The patch that the antibody covers in the model lies on a small helical protein, where helix surfaces meet loops. It is mixed in character: greasy side chains sit among serines, threonines and glycines, with acidic groups around them and a lysine to one side. The target is a bacterial acyl carrier protein, which carries growing fatty acid chains during their synthesis. The binder is an antibody Fv, a heavy and a light variable domain. All structures and outcomes here are computed; none comes from a laboratory measurement.

Target: MSVDTKVKDILLEILDIKEEDIVPTATFIDDLGATSIDLVEIFTAFENTFNVRIDSQAGGKVKTVQDAIDLVQAALTQKGAAS

Starting binder: VH: DVQLQESGPSLVKPSQTLSLTCSVTGDSITSGLWSWIRKFPGNRLEYMGFVSSRYPIDYNPSLKSRISITRDTSKNQYYLDLNSVTTEDTATYYCANLDRDYWGQGTLVTVSA VL: DIVLTQSPATLSVTPGNSVSLSCRASQSGRLYIHWYQQKSHESPRLLIKYNSDRASGIPSRFSGSGSGTDFTLSINSVETEDFGMYFCQQDSNLPFTFGGGTKLEIK

A model of the two together, with the target as the first chain:
Amino acid sequence: MSVDTKVKDILLEILDIKEEDIVPTATFIDDLGATSIDLVEIFTAFENTFNVRIDSQAGGKVKTVQDAIDLVQAALTQKGAAS
Amino acid sequence: DVQLQESGPSLVKPSQTLSLTCSVTGDSITSGLWSWIRKFPGNRLEYMGFVSSRYPIDYNPSLKSRISITRDTSKNQYYLDLNSVTTEDTATYYCANLDRDYWGQGTLVTVSA
Amino acid sequence: DIVLTQSPATLSVTPGNSVSLSCRASQSGRLYIHWYQQKSHESPRLLIKYNSDRASGIPSRFSGSGSGTDFTLSINSVETEDFGMYFCQQDSNLPFTFGGGTKLEIK
């Protein structure tokens, strides 16, 4: 299962949104209605699902769905687990 | 254009309930975290709590026995009730949505006999 | 609860000089610290979000840094309109909390 698909599944589980709302340019706060609590849950789910660490500085730069996908891909590359 | 406006009494007697309304225009309160925050005379800010559709209401533990935050989505308003006030509750009260950087203008409530 | 301790309580500065304001958290973790400015008779104004991300319209002389338990707001070349109160705030753990504030005043 791709990073994109797993990220989408996590967002659908945590946020009250539809699959069609999840486009690369969508912002978490303004477009998807995420709260600060939602963002904490999302990043925790990323860490658990991908077995990576996301520090506060990296997480704070995430604004869009594509930013989140890019963050996870970068973390996997640093871990050396990317196939 | 989003506006948050606090309304309610400016003077409340000790032991009474302080009741405030936040009226929101330009955005819907059906999603998000809608908060009450107060500033004491010494310029200290205190986060009081929030209401949301997705999360259980959470209050500052120091206020938990006295505070209630509720909402009416049909009026696009949310409310603060603070019971059993003392002079230490004198403060400027703000409604806010911190995630979206929305703040009301604040309303000074004085608790005095 | 996460206690945010701001220091100094008051900071006197001559315009044109640079300052750093400290916010220290009582616990470590994935903390997002936000910085607010509040001038007399105004509502708080967001300056920095998520430790270092400058809010829209905020001059570049404001910057934020830090991680873990130690966070800093820096103001390079303080201008006269910068005097007022500065608060750090965290929304990573319930209950959300504010720091005690730093008053920035003219020397």
């Amino acid at each position: 299962m791709s990073v994109d698909t797993k990220v989408k599944d996590i967002l659908l589980e945590i946020l009250d949104i539809k699959e069609e709302d999840i486009v690369p340019t969508a912002t978490f706060i303004d477009d998807l209605g995420a709260t600060s609590i939602d963002l904490v849950e999302i990043f925790t789910a990323f860490e658990n699902t991908f077995n990576v660490r996301i520090d506060s500085q990296a997480g704070g730069k995430v604004k869009t769905v594509q930013d989140a996908i890019d963050l996870v891909q970068a973390a996997l590359t640093q871990k050396g687990a990317a196939s | 254009d989003v506006q948050l406006q606090e309304s309610g009494p400016s003077l409340v007697k000790p032991s009474q309930t302080l009741s405030l309304t936040c009226s929101v225009t330009g955005d819907s309160i059906t999603s998000g975290l809608w908060s009450w925050i107060r500033k004491f005379p010494g310029n200290r800010l205190e986060y009081m709590g929030f209401v949301s559709s997705r999360y259980p209401i959470d209050y500052n533990p120091s206020l938990k026995s006295r505070i209630s935050i509720t909402r009416d989505t049909s009026k696009n308003q949310y409310y603060l009730d603070l019971n059993s006030v003392t002079t230490e509750d004198t403060a400027t009260y703000y409604c806010a949505n911190l995630d979206r950087d929305y703040w009301g203008q604040g309303t000074l409530v004085t608790v005095s006999a | 609860d996460i206690v945010l301790t701001q220091s100094p309580a008051t900071l006197s500065v001559t315009p044109g000089n640079s300052v750093s304001l400290s916010c220290r958290a009582s616990q470590s973790g994935r903390l997002y610290i936000h910085w607010y400015q509040q001038k007399s008779h105004e509502s708080p104004r967001l300056l920095i979000k998520y430790n270092s991300d400058r809010a829209s319209g905020i001059p570049s002389r404001f910057s934020g840094s830090g991680s873990g338990t130690d966070f800093t707001l820096s103001i390079n070349s303080v201008e006269t309109e910068d005097f007022g109160m500065y608060f750090c705030q965290q929304d990573s753990n319930l209950p959300f909390t504010f720091g005690g504030g730093t008053k920035l005043e003219i020397k």

Binder residues carry the prefix H: or L:, and residues without a prefix belong to the target. Numbers run sequentially along each chain, not by an antibody scheme.

In the starting model, the heavy chain works mainly around Thr35, Ile37 and Asp38. H:Leu33 and H:Phe50 lie against Ile37, H:Arg54 forms a salt bridge with Asp38, and H:Tyr55 both packs on and hydrogen-bonds to that aspartate. The light chain reaches the helix residues Phe43 and Glu47 and the stretch around Ser56. L:Arg30 pairs with Glu47, L:Asp53 with Lys63, and L:Phe96 packs on Ile37. Each trial below is compared with the template, the best design so far.

## Trial 1: L:Y32R

This substitution in CDR-L1 is disfavored by the calculation, and the template stays as it is. L:Tyr32 packs on Phe43, Ser56, Gly59 and Gly60. L:Arg32 instead packs on Leu39 and hydrogen-bonds to the backbone of Ser36. L:Arg30 also loses its hydrogen bond to the backbone of Ile54. A likely reason is that a large charged side chain is costly to bury beside a greasy residue such as Leu39.

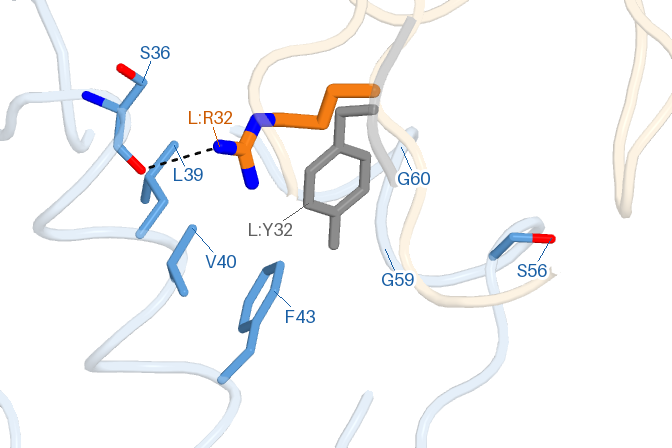
Close-up of L:Y32R with the old side chain in gray, the new one in orange and the target's residues in blue, including Leu39, Phe43 and Ser56. Each close-up shows one of several predicted models, with close polar atoms joined by dashes; the description keeps to bonds found in a majority of the models.

## Trial 2: L:R30F

The change, again in CDR-L1, is favored by the calculation, and L:Phe30 enters the template. L:Arg30 has a salt bridge with Glu47, a hydrogen bond to the backbone of Ile54, and packing on Asp55 and Ser56. L:Phe30 keeps only the packing on Ser56. Elsewhere, H:Arg100 gains a salt bridge with Asp30, and L:Tyr32 now packs on Val40. The local contacts alone do not explain the gain; perhaps an uncharged ring pays less than arginine to leave water.

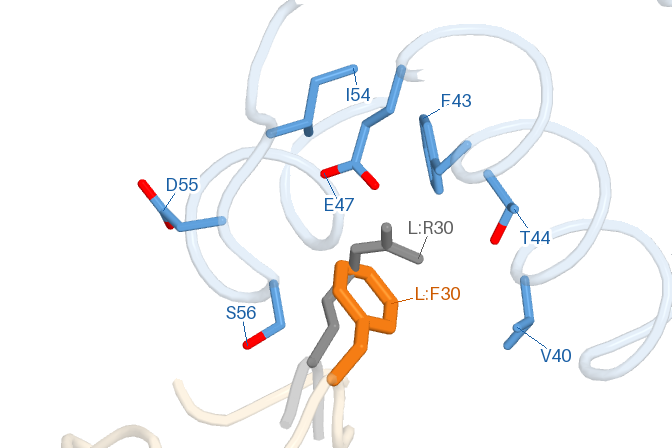
Close-up of L:R30F, with Val40, Phe43, Glu47, Ile54 and Ser56 among the target residues drawn.

## Trial 3: H:G32I + H:R54V

Together these are computed to be strongly unfavorable, and neither is kept. In the template, H:Gly32 in CDR-H1 only grazes Thr35, while H:Arg54 in CDR-H2 makes a salt bridge with Asp38 and a hydrogen bond to the backbone of Ile14. The variant has no reliable predicted placement, so its contacts can't be compared. Valine has no charge to pair with Asp38, which may matter, but the pair doesn't show how much each substitution contributes.

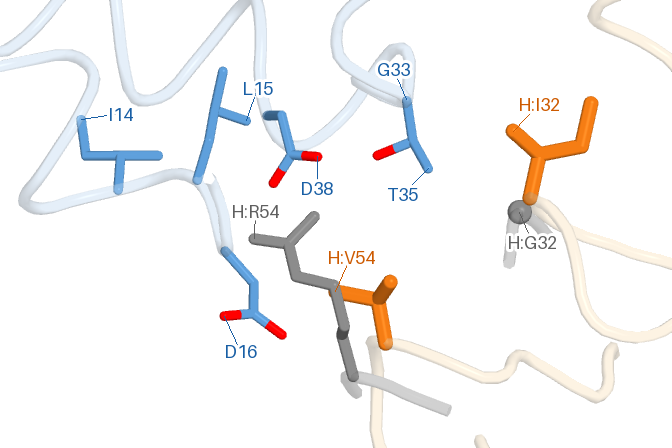
Close-up of H:G32I and H:R54V, with Ile14, Thr35 and Asp38 among the target residues drawn.

## Trial 4: L:Y32F + L:L94V

This pair is computed to be favorable, and both substitutions join the template. L:Phe32 still packs on Val40, Ser56 and Gly59 and adds Phe43, but it gives up tyrosine's packing on Gly60 and hydrogen bond to that residue's backbone. Position L:94, in CDR-L3, has no steady target contact before or after. H:Tyr55 gains a hydrogen bond to Thr35, while H:Asp99 loses one to Ser36. A ring without a hydroxyl may sit more easily against Val40 and Phe43, though the two substitutions are not separated.

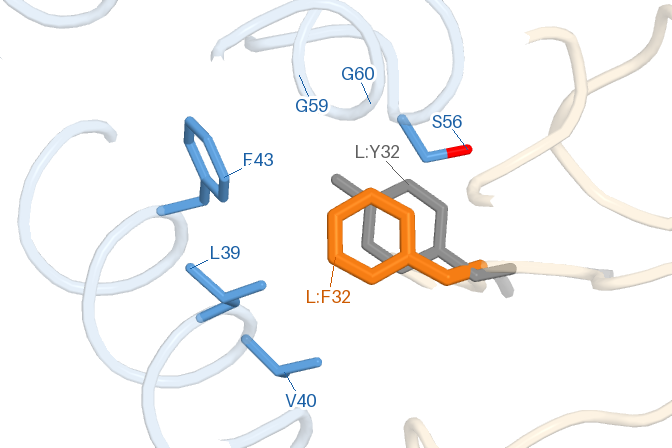
Close-up of L:Y32F, with Val40, Phe43, Ser56 and Gly60 among the target residues drawn.

## Trial 5: H:L33I + L:S92V

The calculation neither favors nor disfavors this pair, so the template is unchanged. H:Ile33 still packs on Thr35 but loses Ile37. In CDR-L3, L:Ser92 only brushes Val40, whereas L:Val92 packs on it. L:Phe30 also gains packing on Val40 and Asp55, while H:Asp99 no longer packs on Ser36. The gains and losses may roughly cancel.

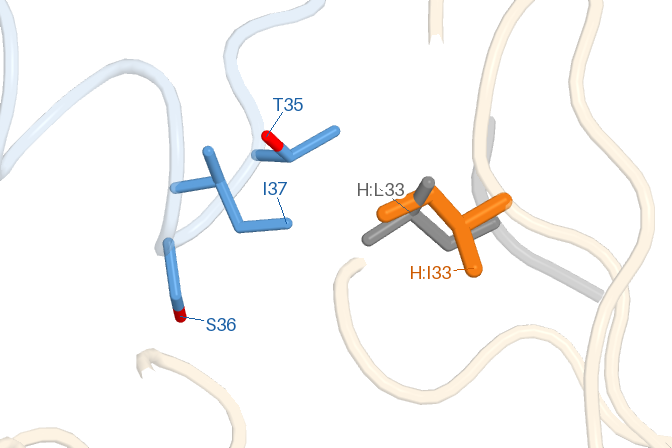
Close-up of H:L33I, with the target residues Thr35, Ser36 and Ile37.

## Trial 6: L:Y50N + L:D91Y

The calculation strongly disfavors this pair, and the template stands. In CDR-L2, L:Tyr50 packs on Ile29, Leu39 and Gly60; L:Asn50 touches only Gly60, by packing and by a hydrogen bond to its backbone. In CDR-L3, L:Tyr91 still packs on Ser36 but loses the hydrogen bond that the backbone of L:Asp91 makes to it. Asparagine is probably too small and polar to replace tyrosine against Ile29 and Leu39, though the cost can't be divided between the two positions.

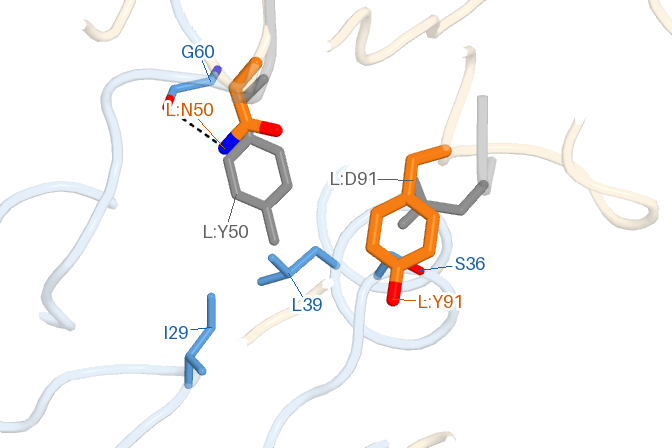
Close-up of L:Y50N and L:D91Y, with the target residues Ile29, Ser36, Leu39 and Gly60.

## Trial 7: L:F96Y

Adding this one hydroxyl in CDR-L3 is computed to be unfavorable, and L:Phe96 remains. The phenylalanine packs on Ile37. L:Tyr96 loses that packing and hydrogen-bonds to Ser36 instead, while H:Asp99 also gains a hydrogen bond to Ser36. The new polar contacts apparently don't repay the lost greasy one.

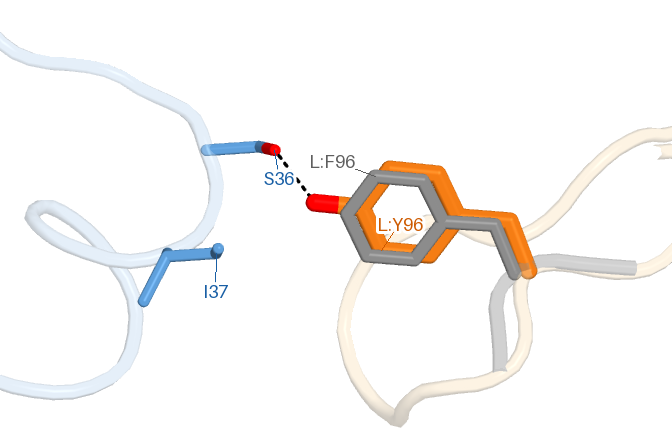
Close-up of L:F96Y, with the target residues Ser36 and Ile37.

## Trial 8: H:F50V + H:Y55G

This CDR-H2 pair is disfavored by the calculation, leaving the template as it was. H:Phe50 by now only skims Ile37, and H:Val50 has no steady contact. H:Tyr55 hydrogen-bonds to Thr35 and Asp38 and packs on Ile37, all of which vanish with H:Gly55. The neighboring H:Arg54 also loses its salt bridge with Asp38 and its hydrogen bond to the backbone of Ile14. Glycine has no side chain to replace what tyrosine does, a plausible main cost, although H:F50V is not tested alone.

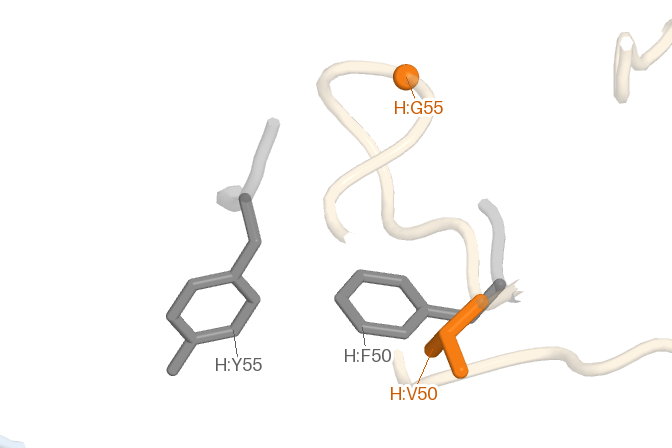
Close-up of H:F50V and H:Y55G, with the old binder laid onto the new pose and no target residue close enough to be drawn.

## Trial 9: H:L33F + L:F32S

The pair is favored by the calculation, and both substitutions are carried forward. H:Phe33 packs on Thr35 but not on Ile37. L:Ser32 gives up the ring's packing on Val40, Phe43, Ser56 and Gly59 for a hydrogen bond to Ser36. The whole pose shifts: L:Phe30 now also packs on Glu47, and the framework residue L:Gly68 makes a backbone hydrogen bond to Ser56, while H:Arg54 loses its hydrogen bond to the backbone of Ile14. These mixed contacts don't clearly explain the gain, nor do they show which substitution brings it.

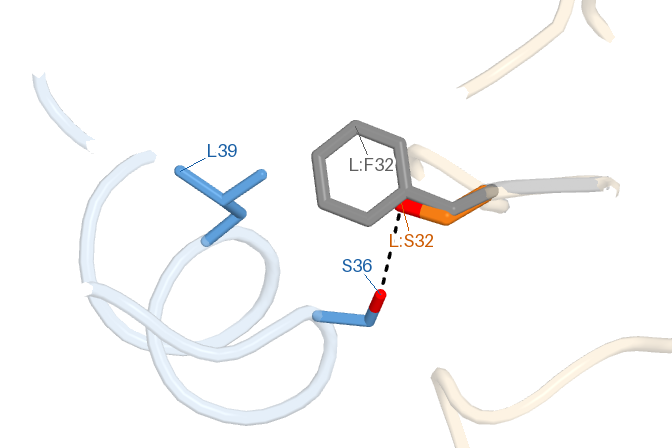
Close-up of L:F32S, with the old binder laid onto the new pose and the target residues Ser36 and Leu39.

## Trial 10: H:Y55W + L:V94I

Here the result is computed to be unfavorable, and the template is retained. H:Trp55 still packs on Ile37 but loses its packing on Thr35 and the hydrogen bonds to Thr35 and Asp38. L:Ile94 packs on Ile37, which L:Val94 barely reaches. The extra greasy contact does not appear to make up for the lost polar ones, though the substitutions are tested only together.

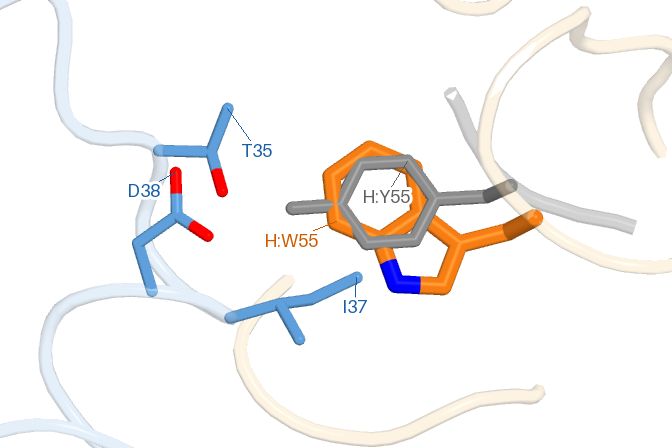
Close-up of H:Y55W, with the target residues Thr35, Ile37 and Asp38.

## Trial 11: H:R54H + H:Y55F

Both substitutions fall in CDR-H2, and the calculation strongly disfavors them; the template holds. H:Arg54 has its salt bridge with Asp38, and H:Tyr55 its hydrogen bonds to Thr35 and Asp38 as well as packing on Thr35 and Ile37. The model finds no dependable pose for the variant. Phenylalanine lacks the hydroxyl for those hydrogen bonds, and histidine is a weaker positive partner than arginine, so either change could contribute.

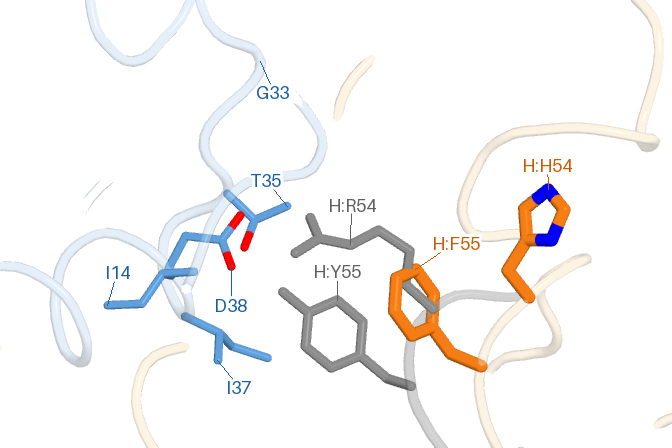
Close-up of H:R54H and H:Y55F, with the variant laid onto the earlier design's pose and Thr35, Ile37 and Asp38 among the target residues drawn.

## Trial 12: H:R54T

Made alone, this substitution is strongly disfavored by the calculation, so H:Arg54 stays. The arginine's one steady contact in this template is the salt bridge with Asp38. With H:Thr54 the prediction no longer places the antibody with any confidence. Threonine is uncharged and cannot form that salt bridge, the likeliest reason for the loss.

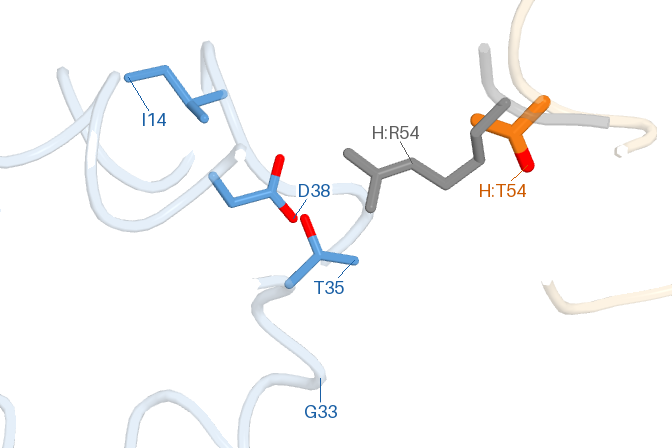
Close-up of H:R54T, with the variant laid onto the earlier design's pose and the target residues Ile14, Gly33, Thr35 and Asp38.

## Trial 13: L:S92F

This single substitution in CDR-L3 is computed to be strongly unfavorable, and L:Ser92 is kept. The serine only grazes Ser36, Ile37 and Val40. L:Phe92 leaves the model without a trustworthy pose, so no new contacts can be read. The ring is probably too bulky for this close spot.

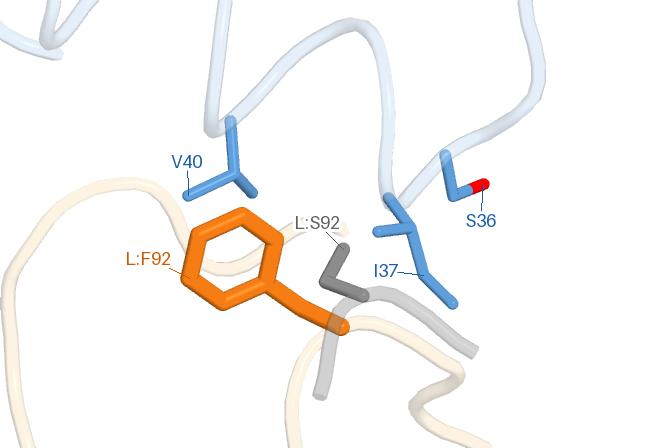
Close-up of L:S92F, with the variant laid onto the earlier design's pose and the target residues Ser36, Ile37 and Val40.

## Trial 14: H:Y55R + L:S32F

The calculation disfavors this pair, and the template does not change. H:Arg55 packs on Ile37 and forms salt bridges with Asp38 and Glu41, but loses tyrosine's contacts with Thr35. L:Phe32 swaps serine's hydrogen bond to Ser36 for packing on Leu39, Val40, Phe43, Ser56, Gly59 and Gly60. L:Phe30 no longer packs on Glu47. On paper the variant gains contacts, so they do not explain the poorer result.

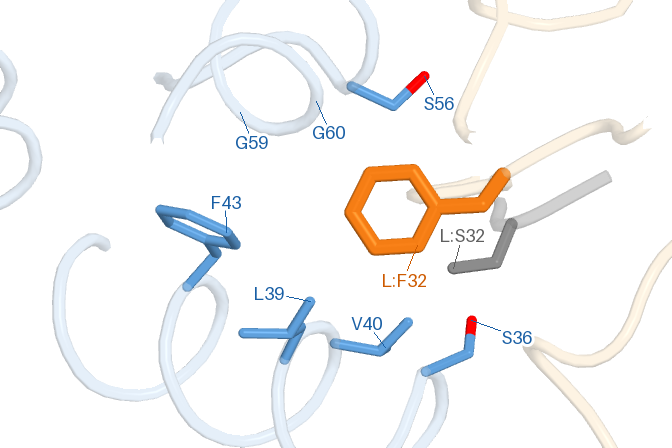
Close-up of L:S32F, with Ser36, Leu39, Val40 and Phe43 among the target residues drawn.

## Trial 15: H:Y55R + L:D53F

This combination is strongly disfavored by the calculation, and neither part is adopted. L:Asp53, in CDR-L2, forms a salt bridge with Lys63, and H:Tyr55 contacts Thr35, Ile37 and Asp38. No credible pose emerges for the variant. Phenylalanine cannot pair with the lysine's charge, which may weigh heavily here, but L:D53F is never separated from H:Y55R.

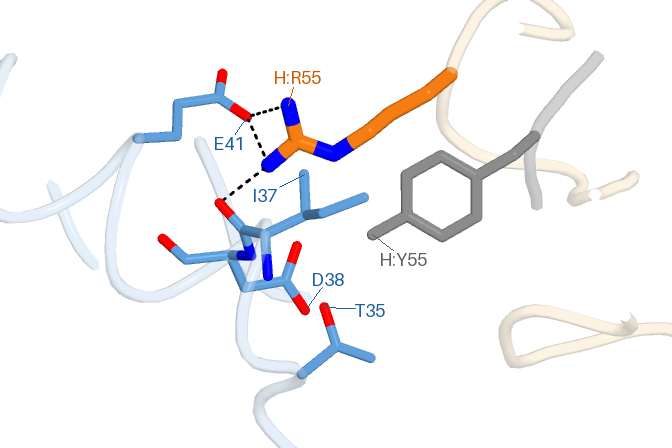
Close-up of H:Y55R, with the target residues Thr35, Ile37, Asp38 and Glu41.

## Trial 16: H:F33N + L:F30S

Both CDR1 loops change, and the result is computed to be strongly unfavorable; the template remains. H:Asn33 still packs on Thr35, as H:Phe33 does. L:Phe30 packs on Val40, Phe43, Glu47, Ile54 and Ser56, whereas L:Ser30 keeps only Ser56. The pose shifts, and the hydrogen bonds from H:Tyr55 to Thr35 and from L:Ser32 to Ser36 disappear. Serine is too small to fill the ring's place, a likely part of the cost, though H:F33N may add to it.

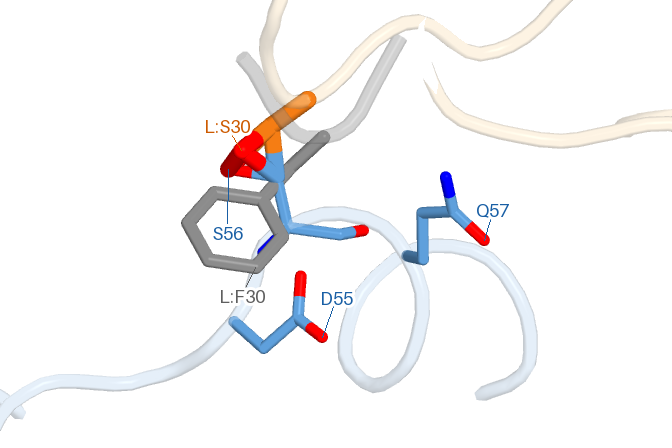
Close-up of L:F30S, with the old binder laid onto the new pose and the target residues Asp55, Ser56 and Gln57.

## Trial 17: L:D91Y + L:S92E

These neighbors in CDR-L3 are strongly disfavored by the calculation, and the template is kept. L:Asp91 hydrogen-bonds to Ser36, and L:Ser92 skims Ser36, Ile37 and Val40. The variant gets no convincing pose. A larger, charged glutamate probably sits badly near Ile37 and Val40, but the share of each substitution is unknown.

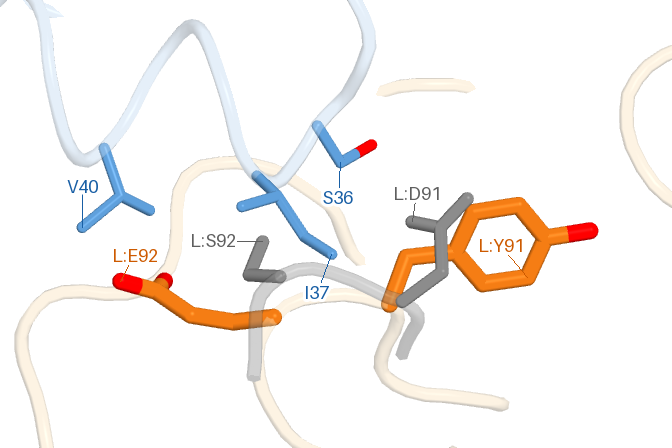
Close-up of L:D91Y and L:S92E, with the variant laid onto the earlier design's pose and the target residues Ser36, Ile37 and Val40.

## The final design

The overall best is the template formed in trial 9. It differs from the start by H:L33F, L:R30F, L:Y32S and L:L94V, and is predicted to be far better than the starting design, with a confidently modelled interface.

Final binder: VH: DVQLQESGPSLVKPSQTLSLTCSVTGDSITSGFWSWIRKFPGNRLEYMGFVSSRYPIDYNPSLKSRISITRDTSKNQYYLDLNSVTTEDTATYYCANLDRDYWGQGTLVTVSA VL: DIVLTQSPATLSVTPGNSVSLSCRASQSGFLSIHWYQQKSHESPRLLIKYNSDRASGIPSRFSGSGSGTDFTLSINSVETEDFGMYFCQQDSNVPFTFGGGTKLEIK

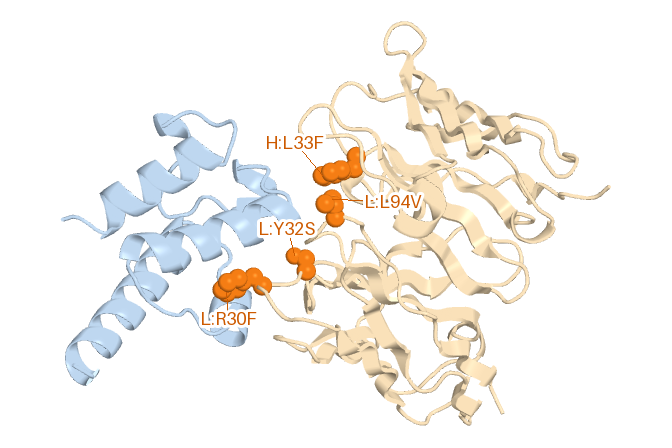
The whole final complex, with the target in pale blue, the binder in pale orange and the side chains that differ from the start as orange spheres.

## What this target wants from a binder

The predictions favor a positive charge facing Asp38. H:Arg54 supplies it, and every replacement tried there fares far worse, including threonine on its own. Beside it, the predictions favor tyrosine at H:55, which combines packing on Ile37 with hydrogen bonds to Thr35 and Asp38. Glycine, tryptophan, phenylalanine and arginine all do worse there, though always alongside another substitution.

On the light chain, a greasy ring at L:30 suits the area around Val40, Phe43 and Ile54: phenylalanine alone improves on arginine, and serine appears in a much poorer pair. L:Phe96 is best left without a hydroxyl against Ile37. L:Tyr50 is worth keeping for Ile29 and Leu39, and L:Asp53 for Lys63, but each of these rests on one paired trial.

Near Ser36, the predictions favor small or short polar side chains. L:Ser92 should not become phenylalanine; valine is tolerated in a pair, and glutamate appears in a failing one. L:Asp91 also seems worth keeping, though tyrosine there is tested only in pairs. Position L:32 is less settled: arginine is disfavored, while phenylalanine and then serine both arrive in favorable pairs. Phenylalanine at H:33 likewise comes with a favorable pair, so its own value remains open.

The main things to avoid are removing a charge that has a partner, burying one that has none, and forcing bulk into the tight spot at L:92. A longer list of contacts is no guarantee of a better prediction.